User: How can a helical minibinder grip a site where small nonpolar patches lie among exposed backbone and charges of both signs? The target is a C1q domain-containing protein from Helicoidea.

Target: MLLTAVISLGLLSLVHGQCALKTVAFTAALSHSQTVDNNQVVVYDNTITNHGLGYDNKTGIFTAPAEGFFLFHLHLLKTKNQEAWLELFHNDDLIVSAYAQNSTQFDAAGNSVILWVMAGDRVDIRAHRLSGLFGKPDELYTTFSGHYVGAKS

Starting binder: MSEEDKELIRMLVNMYFGRFLRIIKKAAKSGDSSKEAREKYGKELEKVFEEFARRLKELLEAAAQ

In silico complex, binder last:
Amino acid sequence: MLLTAVISLGLLSLVHGQCALKTVAFTAALSHSQTVDNNQVVVYDNTITNHGLGYDNKTGIFTAPAEGFFLFHLHLLKTKNQEAWLELFHNDDLIVSAYAQNSTQFDAAGNSVILWVMAGDRVDIRAHRLSGLFGKPDELYTTFSGHYVGAKS
Amino acid sequence: MSEEDKELIRMLVNMYFGRFLRIIKKAAKSGDSSKEAREKYGKELEKVFEEFARRLKELLEAAAQ
Repeated sequence: MLLTAVISLGLLSLVHGQCALKTVAFTAALSHSQTVDNNQVVVYDNTITNHGLGYDNKTGIFTAPAEGFFLFHLHLLKTKNQEAWLELFHNDDLIVSAYAQNSTQFDAAGNSVILWVMAGDRVDIRAHRLSGLFGKPDELYTTFSGHYVGAKS
Repeated sequence: MSEEDKELIRMLVNMYFGRFLRIIKKAAKSGDSSKEAREKYGKELEKVFEEFARRLKELLEAAAQ
């Protein structure tokens, strides 16, 4: 019993030291073009990196596994003959936007933000209104990413 | 089950506990006990639970190989 408890605590400490300290990072992209309507979450289906399991490619939602400062990026390439108007939300709060106007050409927009987030906080990208987003499996243009930056001192 | 698997499960639980609490606090803060409010927040909780359950199942299946 005592020996088993000591071994279990030692193994738990090793895993905590390796997994918990600095390893929350994700990058997700669209593998195909999508049209996203008002207030719908953009579901970036292609997970390039998802260390710490914060991003869910079935819902498009990042849930913070730990408290701290996180840097987020959103980038879009709009489809021809559509606009794209994306908004980064932290829980229910609009934080930053990216907009590319309707035109006959592809066009790109993006934004970045550093946020203090609590464990369990939600961050996701929503369309302000009907948006055309370009994507291809081998040409990753429309992306959502983020990573842990640090704690408050 | 490996120690890495246990840590991933802990992280997932902590993430989704925070998601549940936020919805519950939002519902309480609204002060709205109407049928519409109960259905709204009930649906939000169900979606989060379904998401959690799916991801937990995926982790357990991966751990079992």

Reply: It has to cover those patches while replacing the water around any polar groups it buries. Every structure and every effect on binding described here is predicted by computation, not measured. Each candidate edits the parent sequence, meaning the best binder so far.

User: What happens with Y16V/E51V?

Reply: Binder Y16 grazes target D56, while E51 rests on target T59, near D56's like charge. Predicted affinity decreases sharply. No reliable binding pose emerges, so contacts cannot show which edit is responsible.

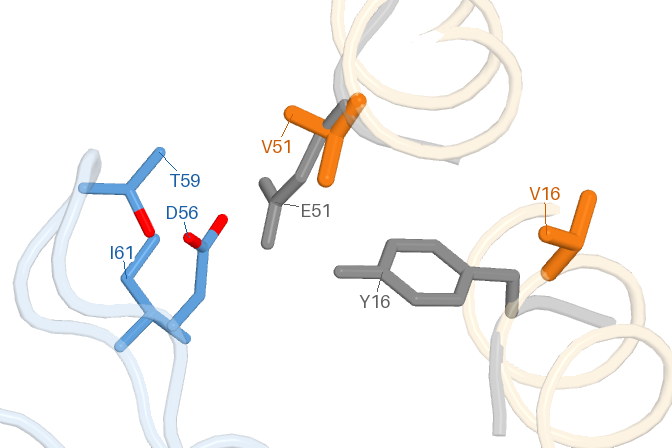
Y16V/E51V on the parent's pose near target D56, T59 and I61, with old side chains gray, new ones orange and target residues blue. Only one of the repeated predictions is pictured each time, with dashes for its possible hydrogen bonds; the text follows the consensus of the predictions, so the two can differ.

User: And E7Q/R10V/R22A?

Reply: Binder E7 meets target C19, R10 brushes target H16, and R22 hydrogen-bonds to target N91 and pairs with D121. This candidate comes out behind in the prediction. V10 settles against H16 and Q7 skims target A20, but A22 has no partner. The lost salt bridge is a plausible cause.

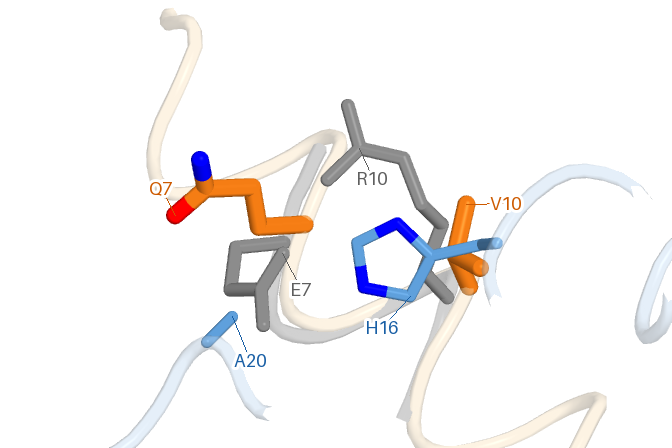
E7Q/R10V beside target H16 and A20.

User: What about R19L/R54W?

Reply: Binder R19 hydrogen-bonds to target T63, close to the positive R122, while R54 forms a salt bridge with target D56 and lies against K58. Together the edits are expected to reduce affinity greatly. The binder's placement becomes uncertain, perhaps because two polar anchors go at once.

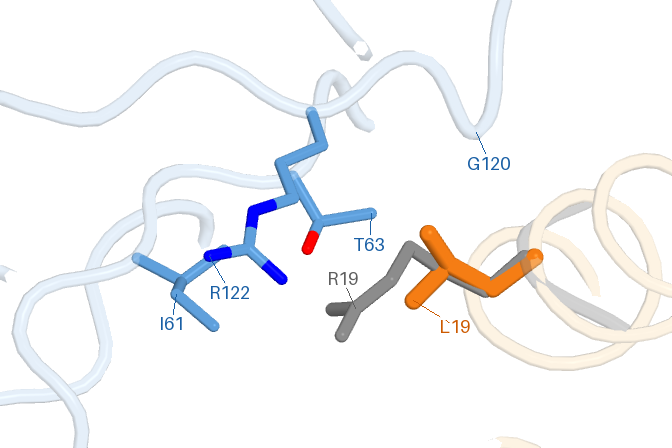
R19L on the parent's pose, near target T63, G120 and R122.

User: How does E3Y/R22K/L59V fare?

Reply: Binder E3 has no lasting contact, R22 holds target N91 and D121, and L59 covers target L53. Predicted affinity decreases. Y3 finds no partner, K22 keeps the salt bridge but loses N91, and V59 hardly reaches L53, although binder L12 now meets it. Either shortened side chain could be responsible.

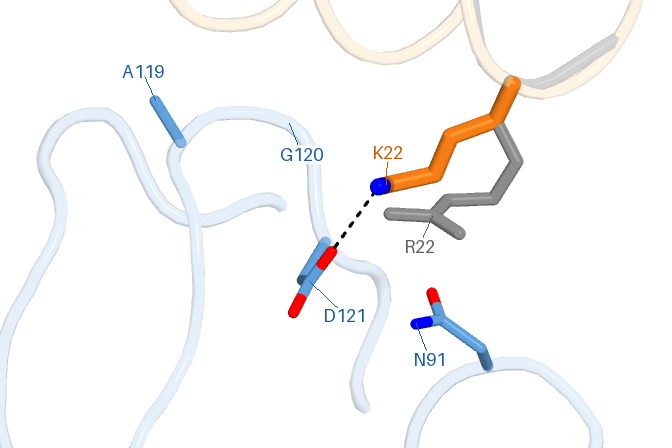
R22K among target N91, G120 and D121.

User: What is the effect of M15F/E51N?

Reply: Binder M15 lies against target T63 and P65, while E51 touches target T59 near the negative D56. The candidate comes out far behind in the prediction, with no well-defined pose. A stiff aromatic ring may fit this spot less well than flexible methionine, though the loss of E51 could also matter.

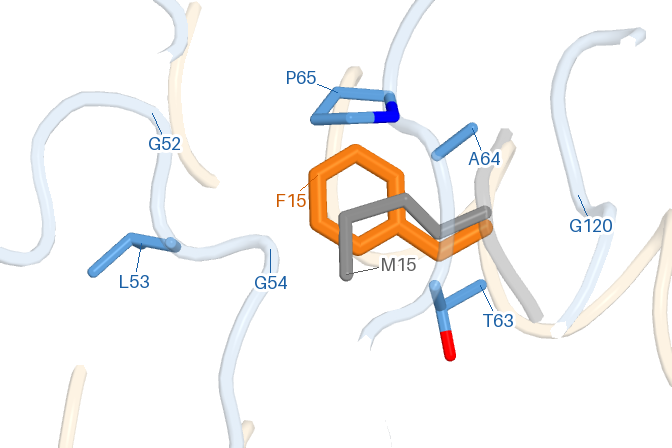
M15F on the parent's pose, near target L53, G54, T63 and P65.

User: What does R10K/R19V do?

Reply: Binder R10 only brushes target H16, and R19 bonds to target T63 beside R122. The candidate comes out ahead in the prediction and becomes the parent sequence. K10 makes no lasting contact, V19 nestles against target G120 and R122, and binder E51 gains a salt bridge to R122. Removing a positive charge there probably outweighs the lost bonds to target T63, N91 and D92, though neither edit is tested alone.

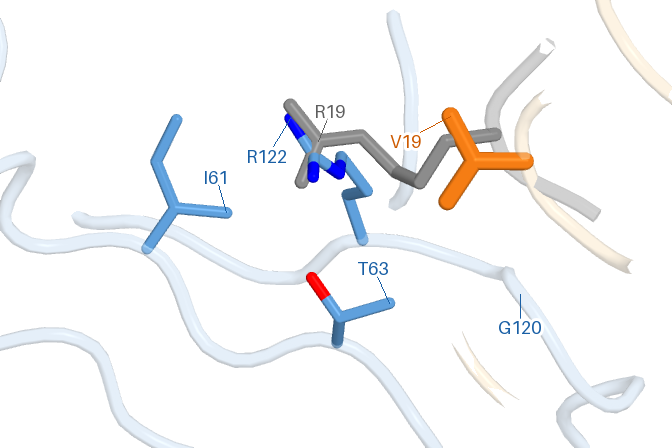
R19V beside target T63, G120 and R122.

User: And M11L/R22K/E51D on that parent?

Reply: Binder M11 lies on target G52 and P65, R22 meets target N91 and D121, and E51 pairs with target R122. Predicted affinity decreases steeply. L11 keeps its partners and K22 retains D121, but D51 loses the R122 bridge while staying near the negative D56. Aspartate may simply be too short.

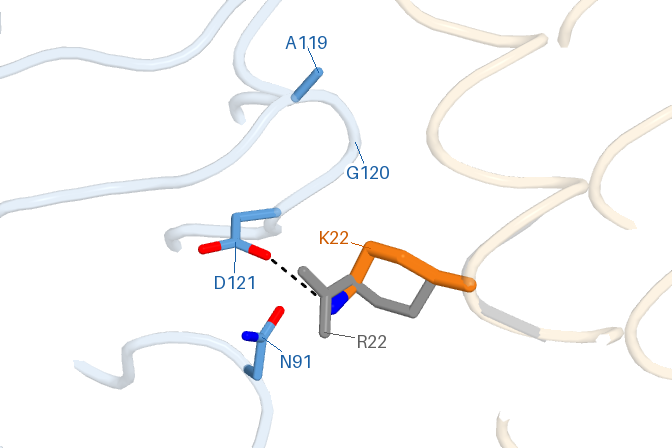
R22K near target N91, A119, G120 and D121.

User: What comes of Y16F/R22Y?

Reply: Binder Y16 skims target R122, while R22 leans on target N91 and pairs with D121. This one comes out far behind in the prediction. F16 still skims R122. Y22 hydrogen-bonds to target D92, which binder K26 also regains, but these gains seem a poor exchange for the D121 bridge and binder R55's lost bond to the target Y55 backbone.

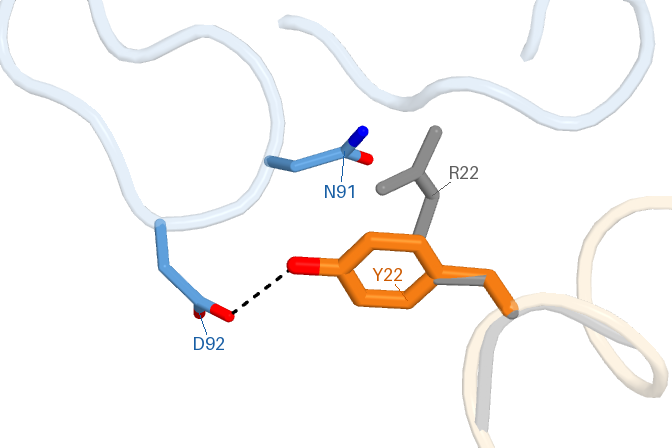
R22Y beside target N91 and D92.

User: How about E7L/M15W/L59V?

Reply: Binder E7 now has no stable partner, M15 spans target L53, G54, T63 and P65, and L59 also touches L53. A large decrease in affinity is predicted, with no dependable pose. The rigid tryptophan may not fit where flexible methionine lies, though the other edits could contribute.

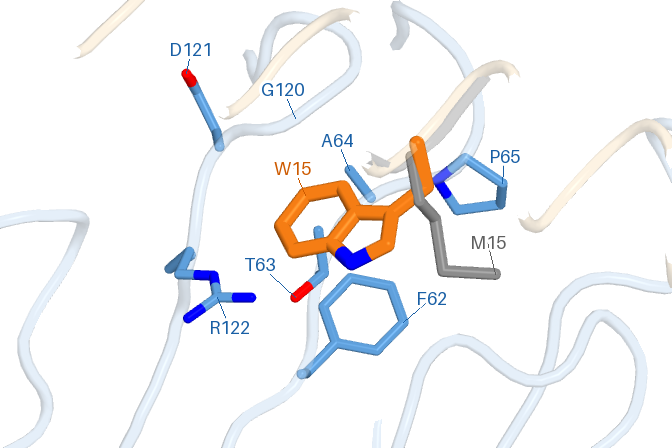
M15W on the parent's pose, near target T63, P65 and G120.

User: What does R55K do alone?

Reply: Binder R55 hydrogen-bonds to the backbone of target L53 and Y55 and rests against D56. The edit is expected to reduce affinity severely. K55 forms a salt bridge with D56, but the pose moves and binder M15 and V19 lose some packing. Since the charge is unchanged, arginine's ability to donate several hydrogen bonds from one flat group probably matters.

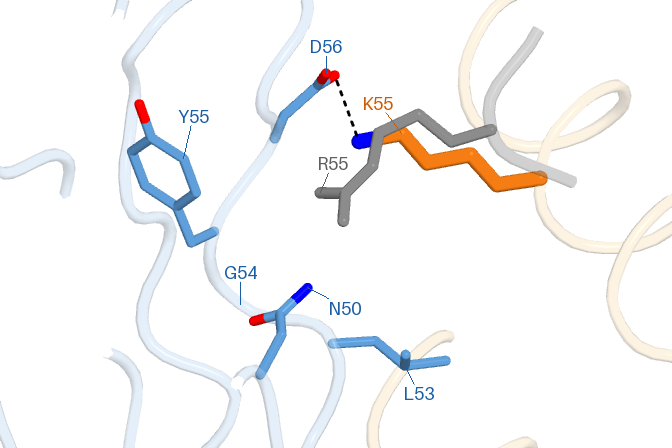
R55K beside target L53, Y55 and D56.

User: And N14I/M15V/V19Q?

Reply: Binder N14 grazes target P65, M15 covers the patch between target L53 and P65, and V19 meets target G120 and R122. Predicted affinity decreases greatly, and the binder has no clear placement. Valine may be too short to replace methionine, but the edits cannot be separated.

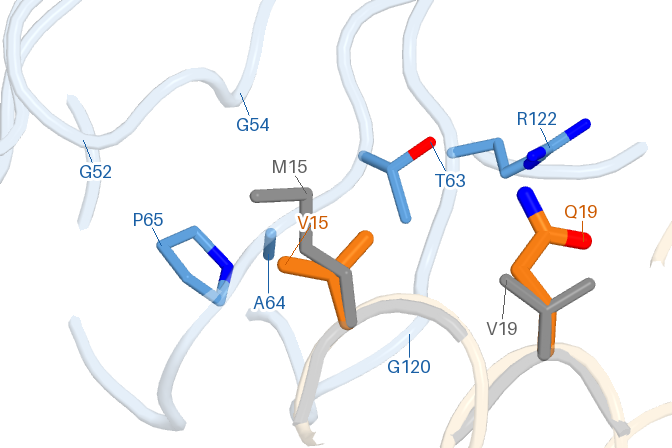
M15V/V19Q on the parent's pose, near target T63, P65, G120 and R122.

User: What about R22D/E51W/R55L?

Reply: Binder R22 and E51 pair with target D121 and R122 respectively, and R55 bonds to the target backbone. The candidate comes out far behind in the prediction, without a trustworthy pose. Losing all three anchors, and putting an acid near D121, is the likely reason.

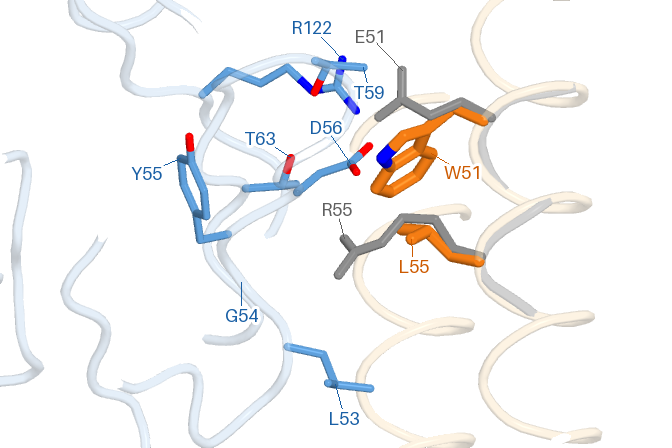
E51W/R55L on the parent's pose, near target L53, Y55, D56 and R122.

User: What happens with M11N?

Reply: Binder M11 sits against target G52 and P65. Predicted affinity increases, and the edit joins the parent sequence. N11 keeps P65 and hydrogen-bonds to the G52 backbone, while binder L8 also reaches G52. Glycine leaves its backbone accessible, which probably suits a small amide.

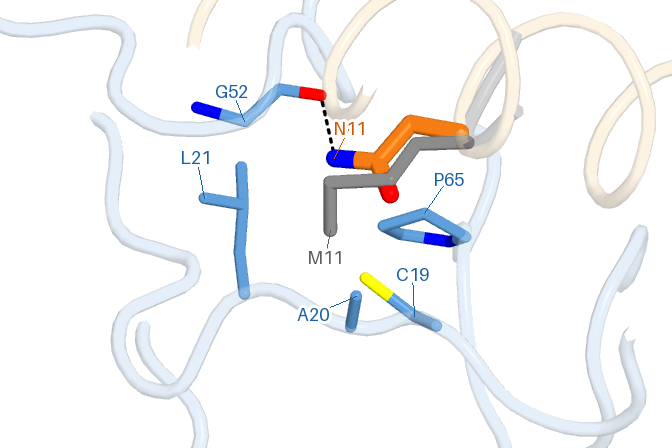
M11N beside target G52 and P65.

User: And M15W/G18L/V19T?

Reply: Binder M15 covers its patch around target T63, G18 lightly meets target A119 and G120, and V19 lies on G120 and R122. These edits are expected to reduce affinity drastically. No convincing pose remains, possibly because the added bulk at binder positions 15 and 18 holds the helix off the surface.

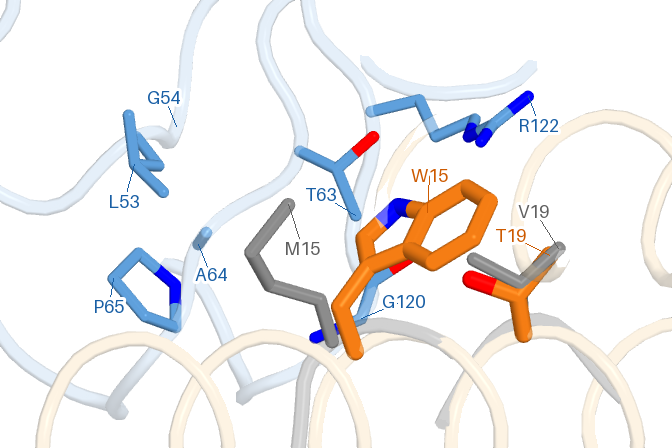
M15W/V19T on the parent's pose, near target T63, P65, G120 and R122.

User: How does D5T/E7Q/N14V fare?

Reply: Binder D5 has no lasting contact, E7 brushes target A20 and L21, and N14 skims target residues including P65 and A119. The candidate comes out ahead in the prediction, so all three edits carry forward. T5 and Q7 have no stable partners, and V14 only grazes P65 and A119. The contacts do not explain the gain.

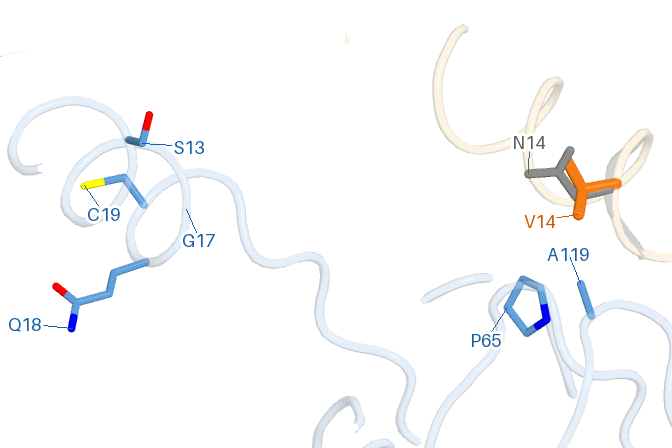
N14V near target C19, P65 and A119.

User: What does L8Y/M15Q/V19Y do?

Reply: Binder L8 rests on target G52 and L53, M15 on target L53, G54, T63 and P65, and V19 on target G120 and R122. Predicted affinity decreases. Y8 hydrogen-bonds to target H51, and Q15 to the L53 and T63 backbone, but Q15 covers less of the patch and Y19 loses G120. The new bonds may not repay the lost packing and the cost of shedding water.

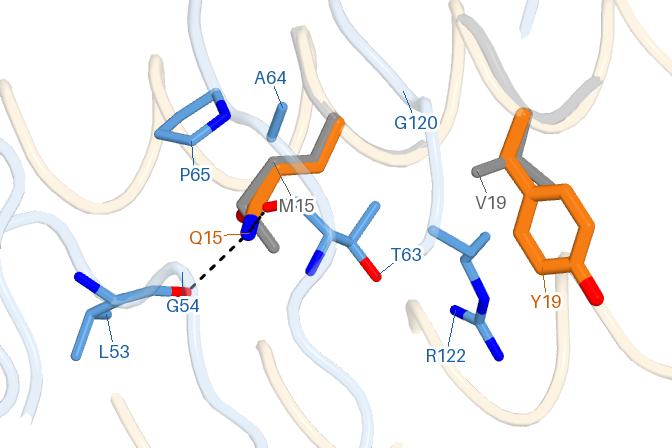
M15Q/V19Y among target L53, T63, P65 and R122.

User: And M15T/R22S?

Reply: Binder M15 fills that same patch, while R22 touches target N91, bonds to the G120 backbone and pairs with D121. This pair comes out far behind in the prediction. T15 reaches only T63 and P65, S22 holds nothing, and binder L8 and N11 let go of target G52. Both replacements appear too short.

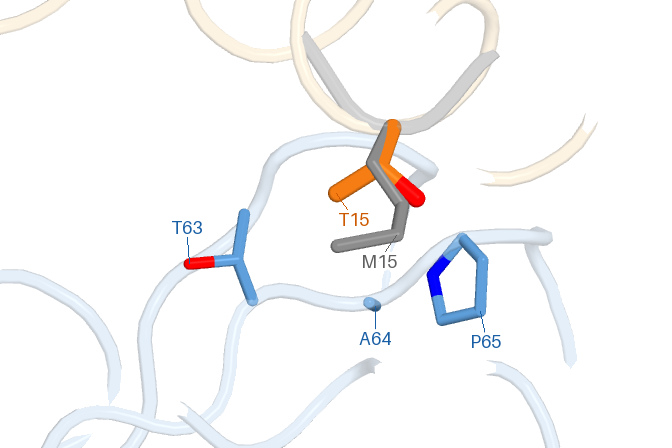
M15T beside target T63, A64 and P65.

User: What about L8I/L12Q/E51R?

Reply: Binder L8 lies on target G52 and L53, L12 brushes L53, and E51 pairs with target R122. Predicted affinity decreases sharply, and the pose is unresolved. Turning that salt bridge into a repulsion could explain it, as could disturbing the leucines.

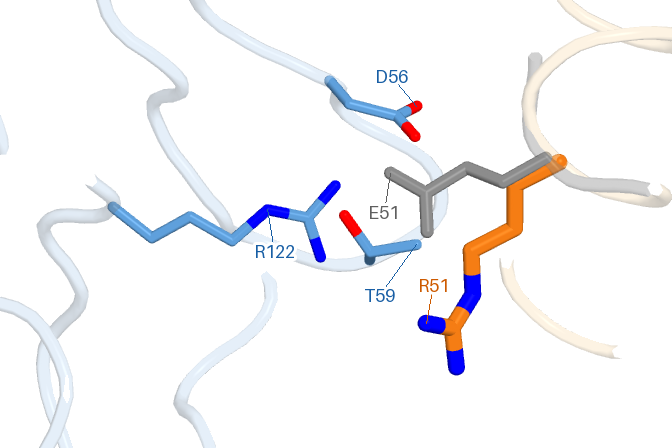
E51R on the parent's pose, near target D56, T59 and R122.

User: What comes of N11M/M15L/A62E?

Reply: Binder N11 bonds to target G52 and touches P65, M15 spans its patch from target L53 to P65, and A62 has no stable partner. The combination is expected to reduce affinity greatly. M11 touches G52 without the hydrogen bond, L15 misses L53, E62 stays unpaired, and binder R22 loses target N91 and D121. Undoing M11N probably contributes, and branched leucine may fit less well.

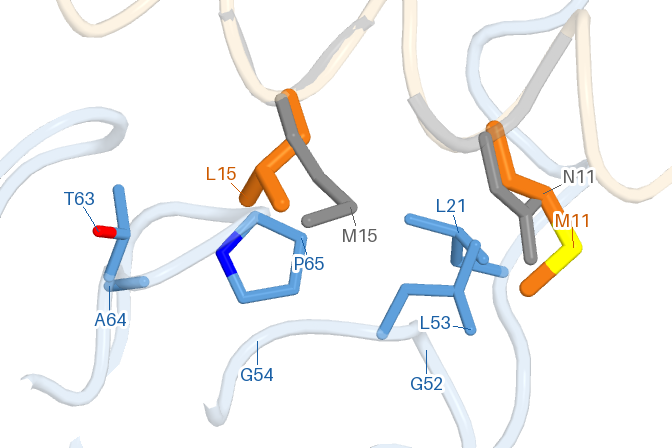
N11M/M15L near target G52, L53, T63 and P65.

User: Which design is best overall?

Reply: The one carrying D5T/E7Q/R10K/M11N/N14V/R19V, which comes out far ahead of the start in the prediction and has a confidently modelled interface.

Final binder: MSEETKQLIKNLVVMYFGVFLRIIKKAAKSGDSSKEAREKYGKELEKVFEEFARRLKELLEAAAQ

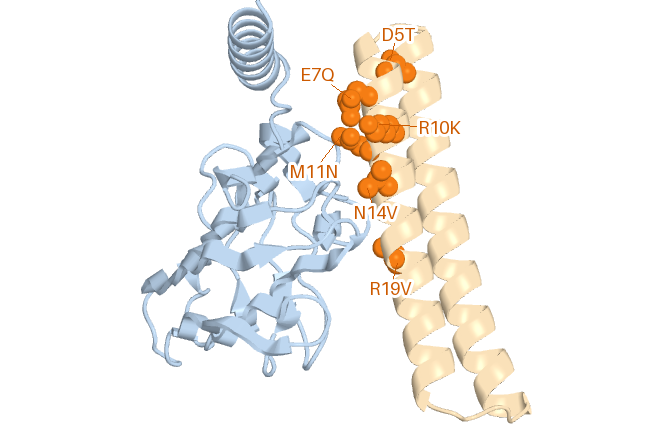
The final complex, with the target pale blue, the binder pale orange and side chains that differ from the start as orange spheres.

User: So what does this target want from a binder?

Reply: The predictions favor a compact nonpolar center ringed by polar anchors. At the center, flexible binder M15 spans target L53, G54, T63 and P65, binder L8 and L59 cover L53, and the small, uncharged binder V19 sits against target G120 and R122.

Single edits give the clearest evidence, and both point to hydrogen bonds with the target backbone: asparagine at binder position 11 for G52, and arginine at 55 for L53 and Y55. Long charged side chains complete the ring, with binder R22, E51 and R54 pairing with target D121, R122 and D56 respectively.

The predictions disfavor lysine at binder position 55. They also disfavor bulky, branched or polar replacements for M15, and giving up R22 or E51, although those lessons come from combined edits and are less certain.